The target was tRNA lysidine(34) synthetase TilS from a Chloroflexota bacterium.

Target sequence: MTEAPRERVPAEPVRIAVPGETSLPCWHVTARVIAGAADASPGAFVAHFDAARLGTCLFVRRRRTGDRFRPLGMSGEKKLQDFMVDARIPAAHRDEVPIVCSESQIAWVVGWRIDDRMKVSPDTRAVLRLEFSPE

Starting minibinder sequence: MELSPEERKKLKRAAFEYFNEIAASLGGPGIGKFKEIQREILKELGLKPPEKEESPYKIHAKAVDELAEYLSNPENLKKFKEAVEKILKKQ

Folding the sequences together gives this model.
Amino acid sequence: MTEAPRERVPAEPVRIAVPGETSLPCWHVTARVIAGAADASPGAFVAHFDAARLGTCLFVRRRRTGDRFRPLGMSGEKKLQDFMVDARIPAAHRDEVPIVCSESQIAWVVGWRIDDRMKVSPDTRAVLRLEFSPE
Amino acid sequence: MELSPEERKKLKRAAFEYFNEIAASLGGPGIGKFKEIQREILKELGLKPPEKEESPYKIHAKAVDELAEYLSNPENLKKFKEAVEKILKKQ
Repeated sequence: MTEAPRERVPAEPVRIAVPGETSLPCWHVTARVIAGAADASPGAFVAHFDAARLGTCLFVRRRRTGDRFRPLGMSGEKKLQDFMVDARIPAAHRDEVPIVCSESQIAWVVGWRIDDRMKVSPDTRAVLRLEFSPE
Repeated sequence: MELSPEERKKLKRAAFEYFNEIAASLGGPGIGKFKEIQREILKELGLKPPEKEESPYKIHAKAVDELAEYLSNPENLKKFKEAVEKILKKQ
């Protein structure tokens, strides 16, 4: 471990334990499944998802060219690059942003926004809570 | 008083949870905005905030560390809560 890895995201996708805990170079990831509709008040590094929609096969990786997702509150997908520009994520730090994804799509741009398709709704029967705490 | 590794870890966990609660009370702002609120809270406590030019993730991690150290004195919890209340009124 070097001083630089605290903000680094793995180059290769890393499977995260769901439920459970996963240690990454700069992050401790905690995933919990909560029955019922929990209050989904997101923090900068705490997010809640409809567990049935997101599933449990989740990975953390660096951004990739061509990434797209549907930011919470939007009706359509946008390029991740465009989202990062609009959110004013400094270009020098974009590769530090952890990307949580399922096998099929991005679920969370950690620290910024979840994908709208995975949000908790009145029909949600179980909530997946993900937390990224600094190591 | 010197913090043991275990004491430091517990205090970092508590500091992280306090910042999570603050962020939630604000509607879950992204780290770009939230890091400024963390910096303002540190300034209100008389602490030196991380440099603005650092990555948002590094600013957040340093803010957690500084709050953890500040809360190592139990009497500081009240001062922290007062500072938070003051800063949040400005939001």

All structures and binding outcomes described here were computed, and none was measured.

## Trial 1

A24L+Y57W+A61L gave a far worse predicted binder than the starting design, which remained the reference. Originally, A24 in helix 1 rested against target S41, and A61 in helix 3 against target P134. Y57, also in helix 3, nestled among target W27, F45, E96, V97 and P98 and hydrogen-bonded to W112 and the V110 backbone. The variant could not be placed reliably on the target. Crowding or loss of the tyrosine hydroxyl may have been responsible, but no mutation could be singled out.

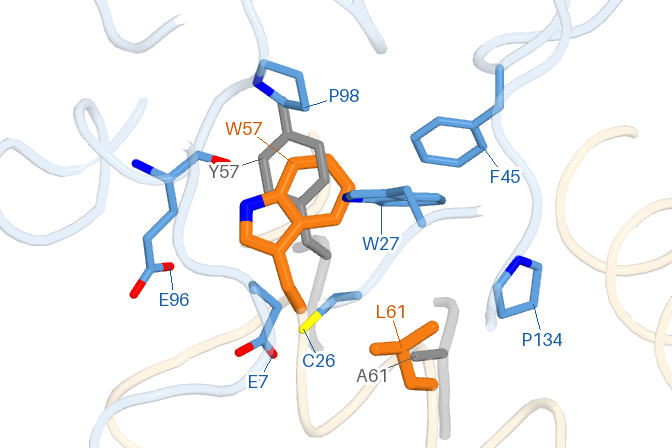
Y57W and A61L, with old side chains in gray, new ones in orange and target residues, including W27, F45 and P134, in blue. Here and below, any dashes link polar atoms that lie close in one sampled model; the description keeps to bonds found in a majority of the models.

## Trial 2

Against the target, the G30N form was predicted to perform worse than the reference and was dropped. Glycine and asparagine at this loop position both only grazed target G111 and W112. Binder P29 gained a backbone hydrogen bond to target R113, and binder F34 met target A44 and F45, while binder I31 and P56 lost contact with target A44 and H93, respectively. These mixed changes did not explain the decline.

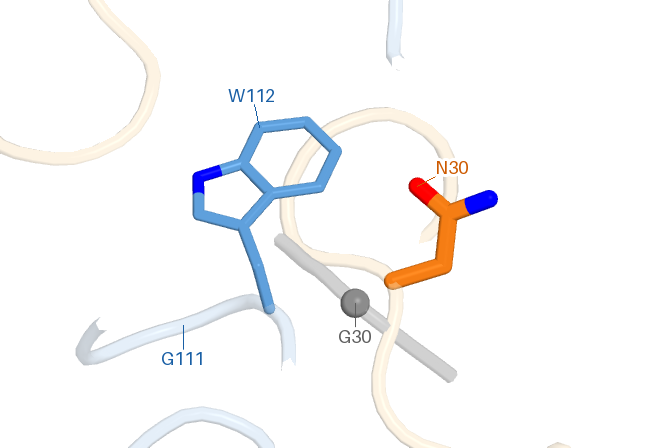
G30N beside target G111 and W112.

## Trial 3

Introduced into this binder, I31A was a large setback for predicted binding. The isoleucine, in helix 2, had lain against target A44, F45, G111 and W112, with a hydrogen bond between its backbone and that of G111. With alanine, no dependable complex emerged. In this sequence background, the hydrophobic bulk may have been needed to seat the helix. The reference was unchanged.

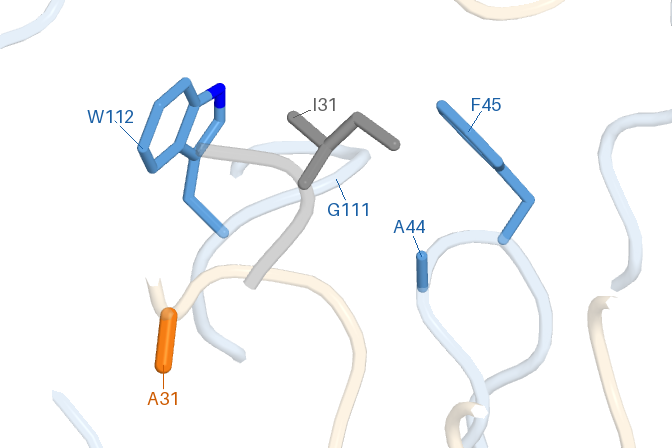
I31A laid onto the earlier design's pose, with target A44, F45, G111 and W112.

## Trial 4

Applied to this binder, F16R+A23P+I31A was predicted to be highly detrimental and was discarded. In helix 1, F16 had covered target E131 through P134, while A23 had lightly brushed target P42, G43 and A44. The variant had no well-defined binding position. Proline tends to disrupt helices, but I31A had already been very damaging alone, so the effects of the other two mutations could not be read.

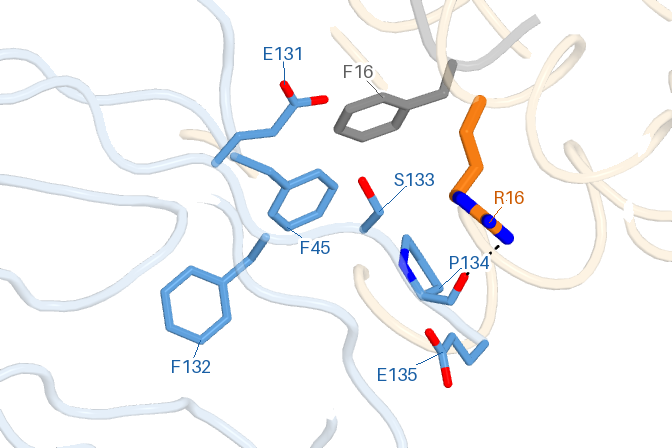
F16R near target F45 and E131 through E135.

## Trial 5

K58R gave essentially no change in predicted binding and was not adopted. The lysine, in helix 3, had scarcely reached target E7. Arginine lay against target E3 and formed a salt bridge with it, but also approached the positive charge of target R8. Attraction and repulsion may have roughly cancelled.

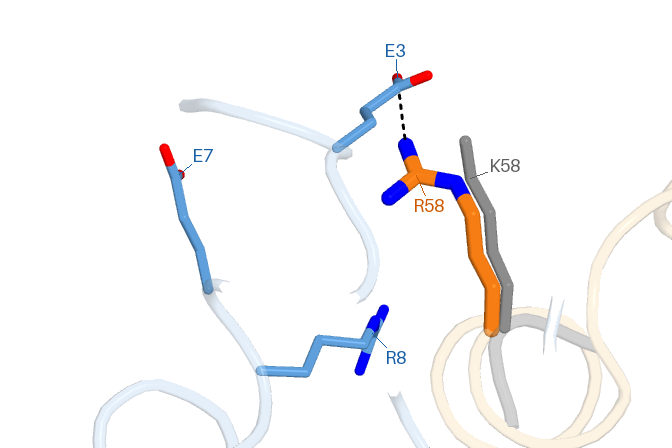
K58R with target E3, E7 and R8.

## Trial 6

The V64A form performed far worse than the reference in the prediction, so valine stayed. V64, in helix 3, had made no lasting contact with the target, yet shortening it left the bound arrangement uncertain. Direct contacts offered no explanation, though the valine may have supported the binder's own packing close to the interface.

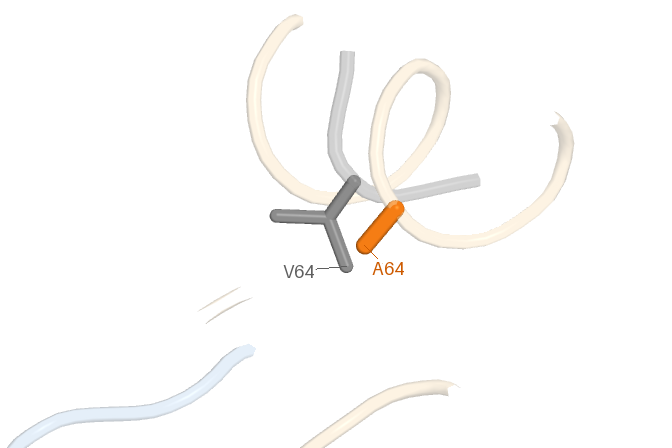
V64A, with no target residue close enough to be drawn.

## Trial 7

Introduced together, G30N+I31A+K58R was an improvement for predicted binding and became the reference. N30 still only skimmed target G111 and W112. A31 kept the backbone hydrogen bond to target G111 and its contact with G111 and W112, but gave up A44 and F45. R58 formed a salt bridge with target E96, although it also lay against the like-charged target R8. Elsewhere, binder F34 reached target F45, the backbone of binder P29 bonded to target R113, and binder P56 left target H93.

Singly, these mutations had been unfavorable, very unfavorable and neutral, so their effects were not additive. One possible reading is that N30 favored an arrangement in which F34 covered target F45, making a large side chain at position 31 dispensable.

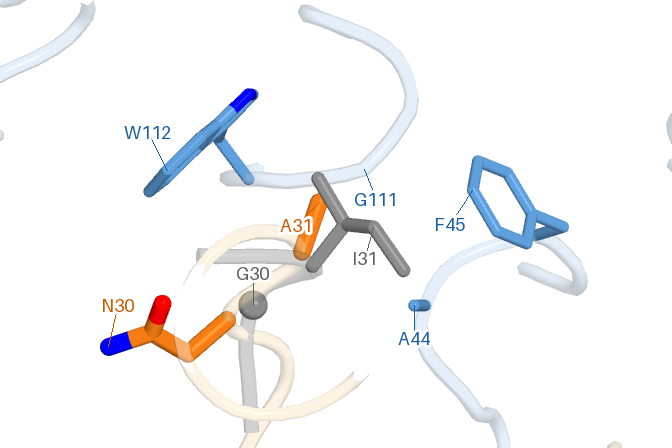
I31A and G30N with target A44, F45, G111 and W112.

## Trial 8

Q38L+R58Q+H60Y was predicted to be detrimental to binding and was set aside. Position 38, in helix 2, had no persistent target contact with either residue. The uncharged Q58 lost the salt bridge to target E96. In helix 3, Y60 added target W27 to the histidine's contacts with F45 and P134, while binder F16 slipped from target F132 and P134. Either loss could have contributed, but the trial did not separate them.

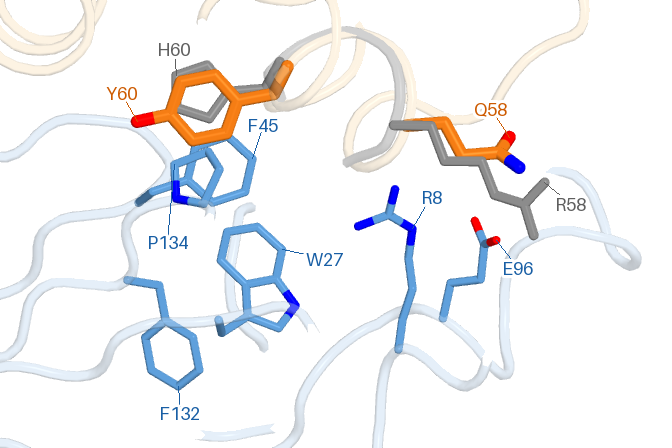
H60Y and R58Q among target R8, W27, F45, E96 and P134.

## Trial 9

E17S produced a far worse binder in the prediction and was rejected. E17, in helix 1, had sat near the like-charged target E131, whereas serine made no regular target contact. Binder R13 lost its salt bridge to target E131 and turned to target H28. Binder P29 lost its hydrogen bond to target R113, and binder N30 settled against target W112. Removing an apparent repulsion thus came with changes across the interface, although which of them mattered was unclear.

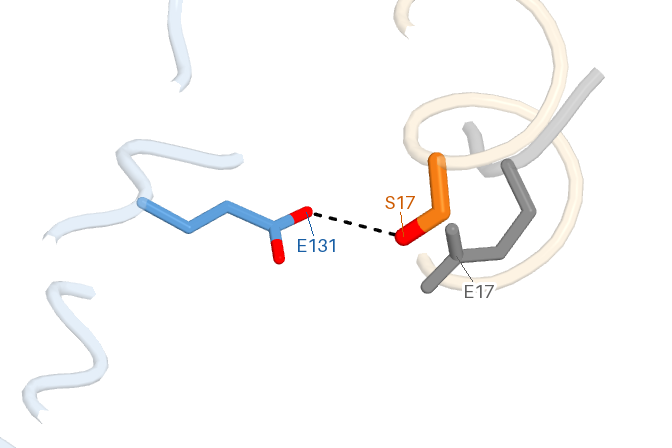
E17S beside target E131.

## Trial 10

Against the target, the N30L form was predicted to perform far worse than the reference, and asparagine was retained. The loop residue's faint contacts moved from target G111 and W112 to G111 and R113. Binder F34 gained target A44, but neighboring the mutation, P29 lost its backbone bond to target R113. Asparagine may have supported a loop shape that the nonpolar leucine did not.

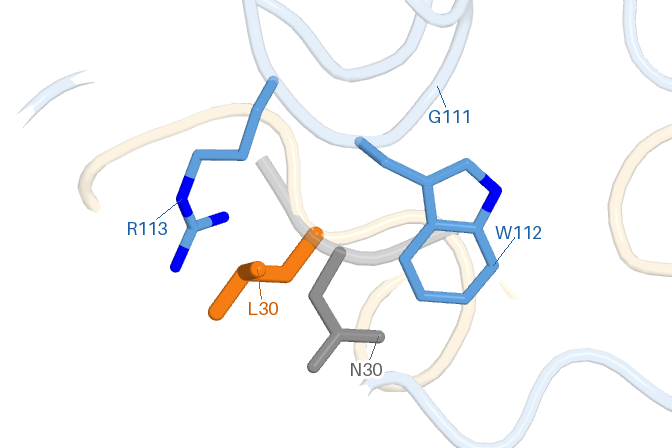
N30L with target G111, W112 and R113.

## Trial 11

Introduced into the reference, A31L was a neutral change for predicted binding, so alanine stayed. Leucine reached target F45 as well as G111 and W112, but lacked the backbone bond to G111. Among other shifts, binder F16 replaced binder F34 against target F45, and binder E53 lost a backbone hydrogen bond to target H93. The extra bulk seemed to redistribute contacts without a net gain.

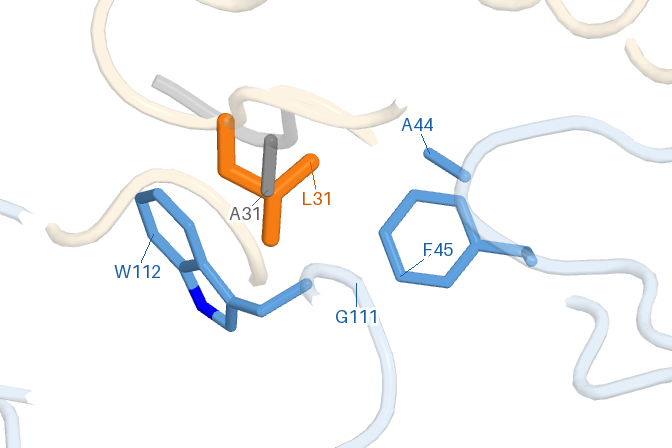
A31L with target A44, F45, G111 and W112.

## Trial 12

Applied to this binder, K35A was predicted to be beneficial and entered the reference. Neither residue at this helix 2 position held a contact with the target, so the effect was presumably indirect. Binder P29 gained contact with target W112, and binder F34 with target A44, while binder R58 moved from target R8 toward E7. Closer packing or reduced repulsion may have helped.

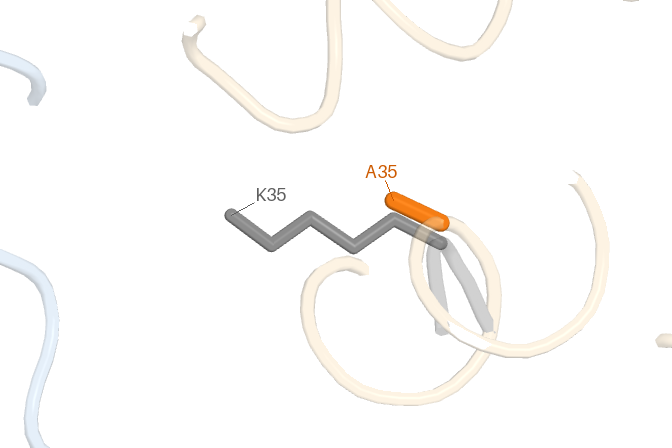
K35A, with no target residue near enough to appear.

## Trial 13

F16S gave a better predicted binder, which became the reference. The phenylalanine in helix 1 had spread over target E131 through P134, a stretch that serine hardly touched. Binder N20 now hydrogen-bonded to target E131, which lost its salt bridge with binder R13, and binder P29 shifted from target W112 to G43. A small polar residue may have let the helix settle more favorably against this partly polar strand. Extensive contact had not made the aromatic ring essential.

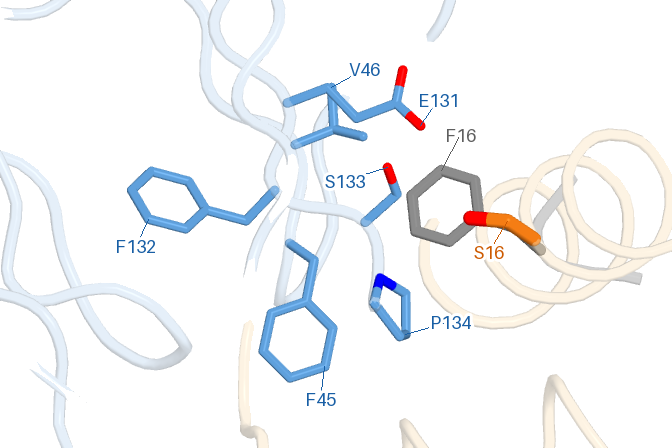
F16S near target F45, V46 and E131 through P134.

## Trial 14

The A23Q+F34Y+H60Q form was predicted to perform worse than the reference and was not kept. Q23 turned a marginal contact with target G43 and A44 into a close one and hydrogen-bonded to the backbones of A44 and F45. Y34, in helix 2, kept the phenylalanine's contacts with target A44 and F45. Q60 retained target F45 and P134 but lost W27, which the histidine had by then reached, and binder N20 lost target V46. The new hydrogen bonds may not have repaid the lost packing, though no single mutation could be blamed.

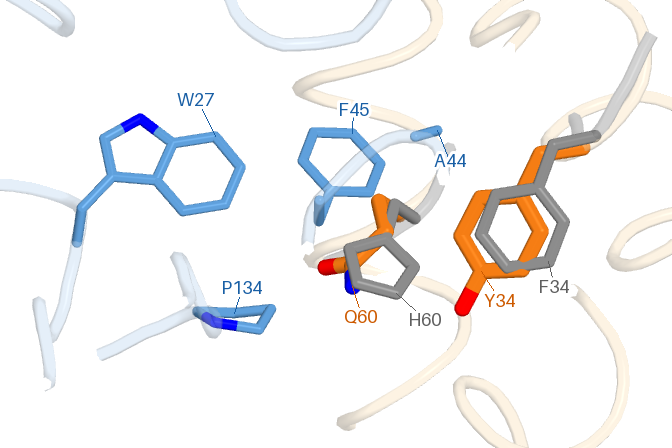
H60Q and F34Y with target W27, A44, F45 and P134.

## Trial 15

In this binder, A24M was a neutral change for computed binding, and the reference stood. Methionine extended the helix 1 contact from target S41 to P42, and gains elsewhere included a hydrogen bond from binder S16 to target S133. However, binder P29 lost target G43 and R113, and binder A31 lost target W112. The gains and losses appeared to balance.

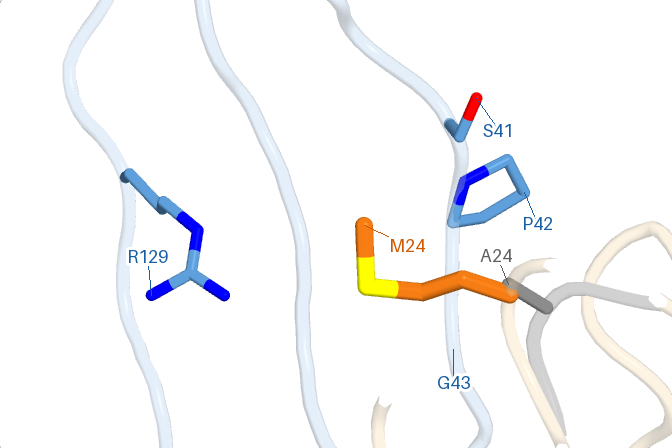
A24M with target S41, P42, G43 and R129.

## Trial 16

Applied to the reference, E54Q+S55E+H60N was predicted to be severely detrimental and was discarded. In the loop before helix 3, E54 had only brushed target H93, whereas S55 had rested on it and hydrogen-bonded to target E96. H60 had contacted target W27, F45 and P134. The variant yielded no trustworthy bound structure. Repulsion between the new E55 and target E96 was a plausible cause, as was loss of the histidine ring, but neither was tested alone.

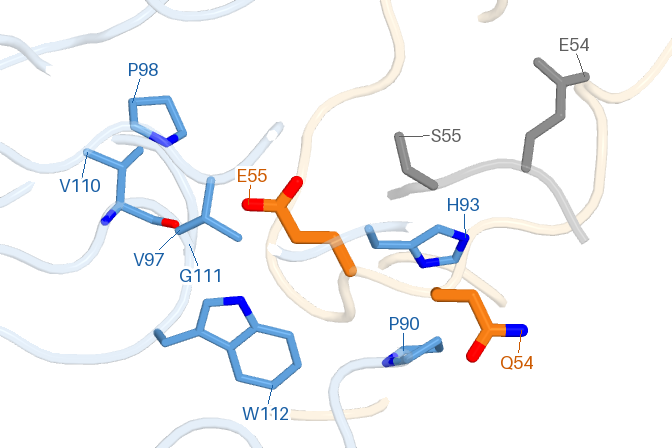
S55E and E54Q laid onto the earlier design's pose, with target residues including H93, V97 and W112.

## Trial 17

E54M brought no appreciable change in predicted binding and was not carried forward. Like glutamate, methionine made only glancing contact with target H93, and elsewhere binder P29 lost target G43. The negative charge at this loop position appeared to matter little.

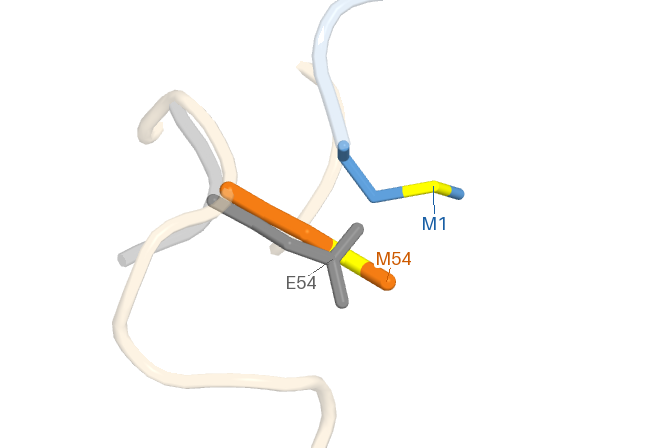
E54M with target M1.

## What the predictions favored

The best design was the reference established in trial 13. It carried F16S+G30N+I31A+K35A+K58R, had a confidently modelled interface and was predicted to bind far better than the starting design.

Final sequence: MELSPEERKKLKRAASEYFNEIAASLGGPNAGKFAEIQREILKELGLKPPEKEESPYRIHAKAVDELAEYLSNPENLKKFKEAVEKILKKQ

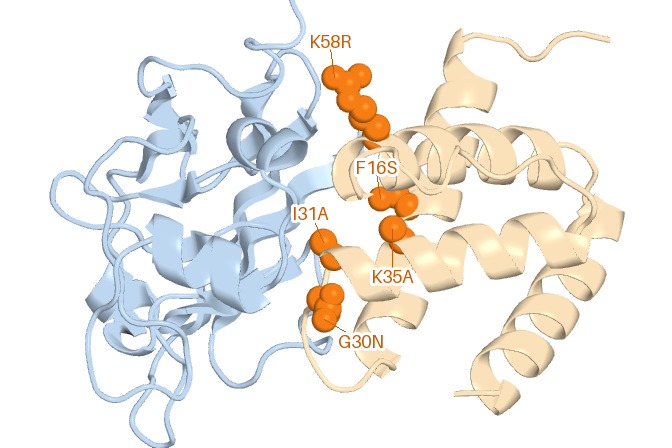
The whole final complex, with the target in pale blue, the binder in pale orange and side chains that differ from the start as orange spheres.

Helix 3 carried much of the modelled interface. The predictions favored keeping binder Y57, whose ring and hydroxyl suited the largely hydrophobic site around target W27, F45, P98 and W112. Beside it, binder H60 laid a ring against target W27, F45 and P134, and the nonpolar binder residues A61 and V64 also met P134. Target E96 was served by a small hydrogen-bond donor, binder S55, and a positive charge, binder R58, although the latter ended up near target R8 again.

Around the start of helix 2, the favored combination was P29, N30 and A31, with backbone hydrogen bonds from P29 to target R113 and from A31 to target G111. Leucine was tolerated at position 31. The aromatic F34 covered target A44 and F45, and alanine was preferred to lysine at position 35. In helix 1, the predictions favored serine at 16 and glutamate at 17, with N20 bonding to target E131, while position 24 accepted alanine or methionine.

The predictions disfavored E17S, N30L and V64A, even though the residues replaced had made little direct contact, and also G30N or I31A alone in the starting design. Every combination that replaced S55, Y57 or H60 fared worse, which argued for preserving them, although none was changed in isolation.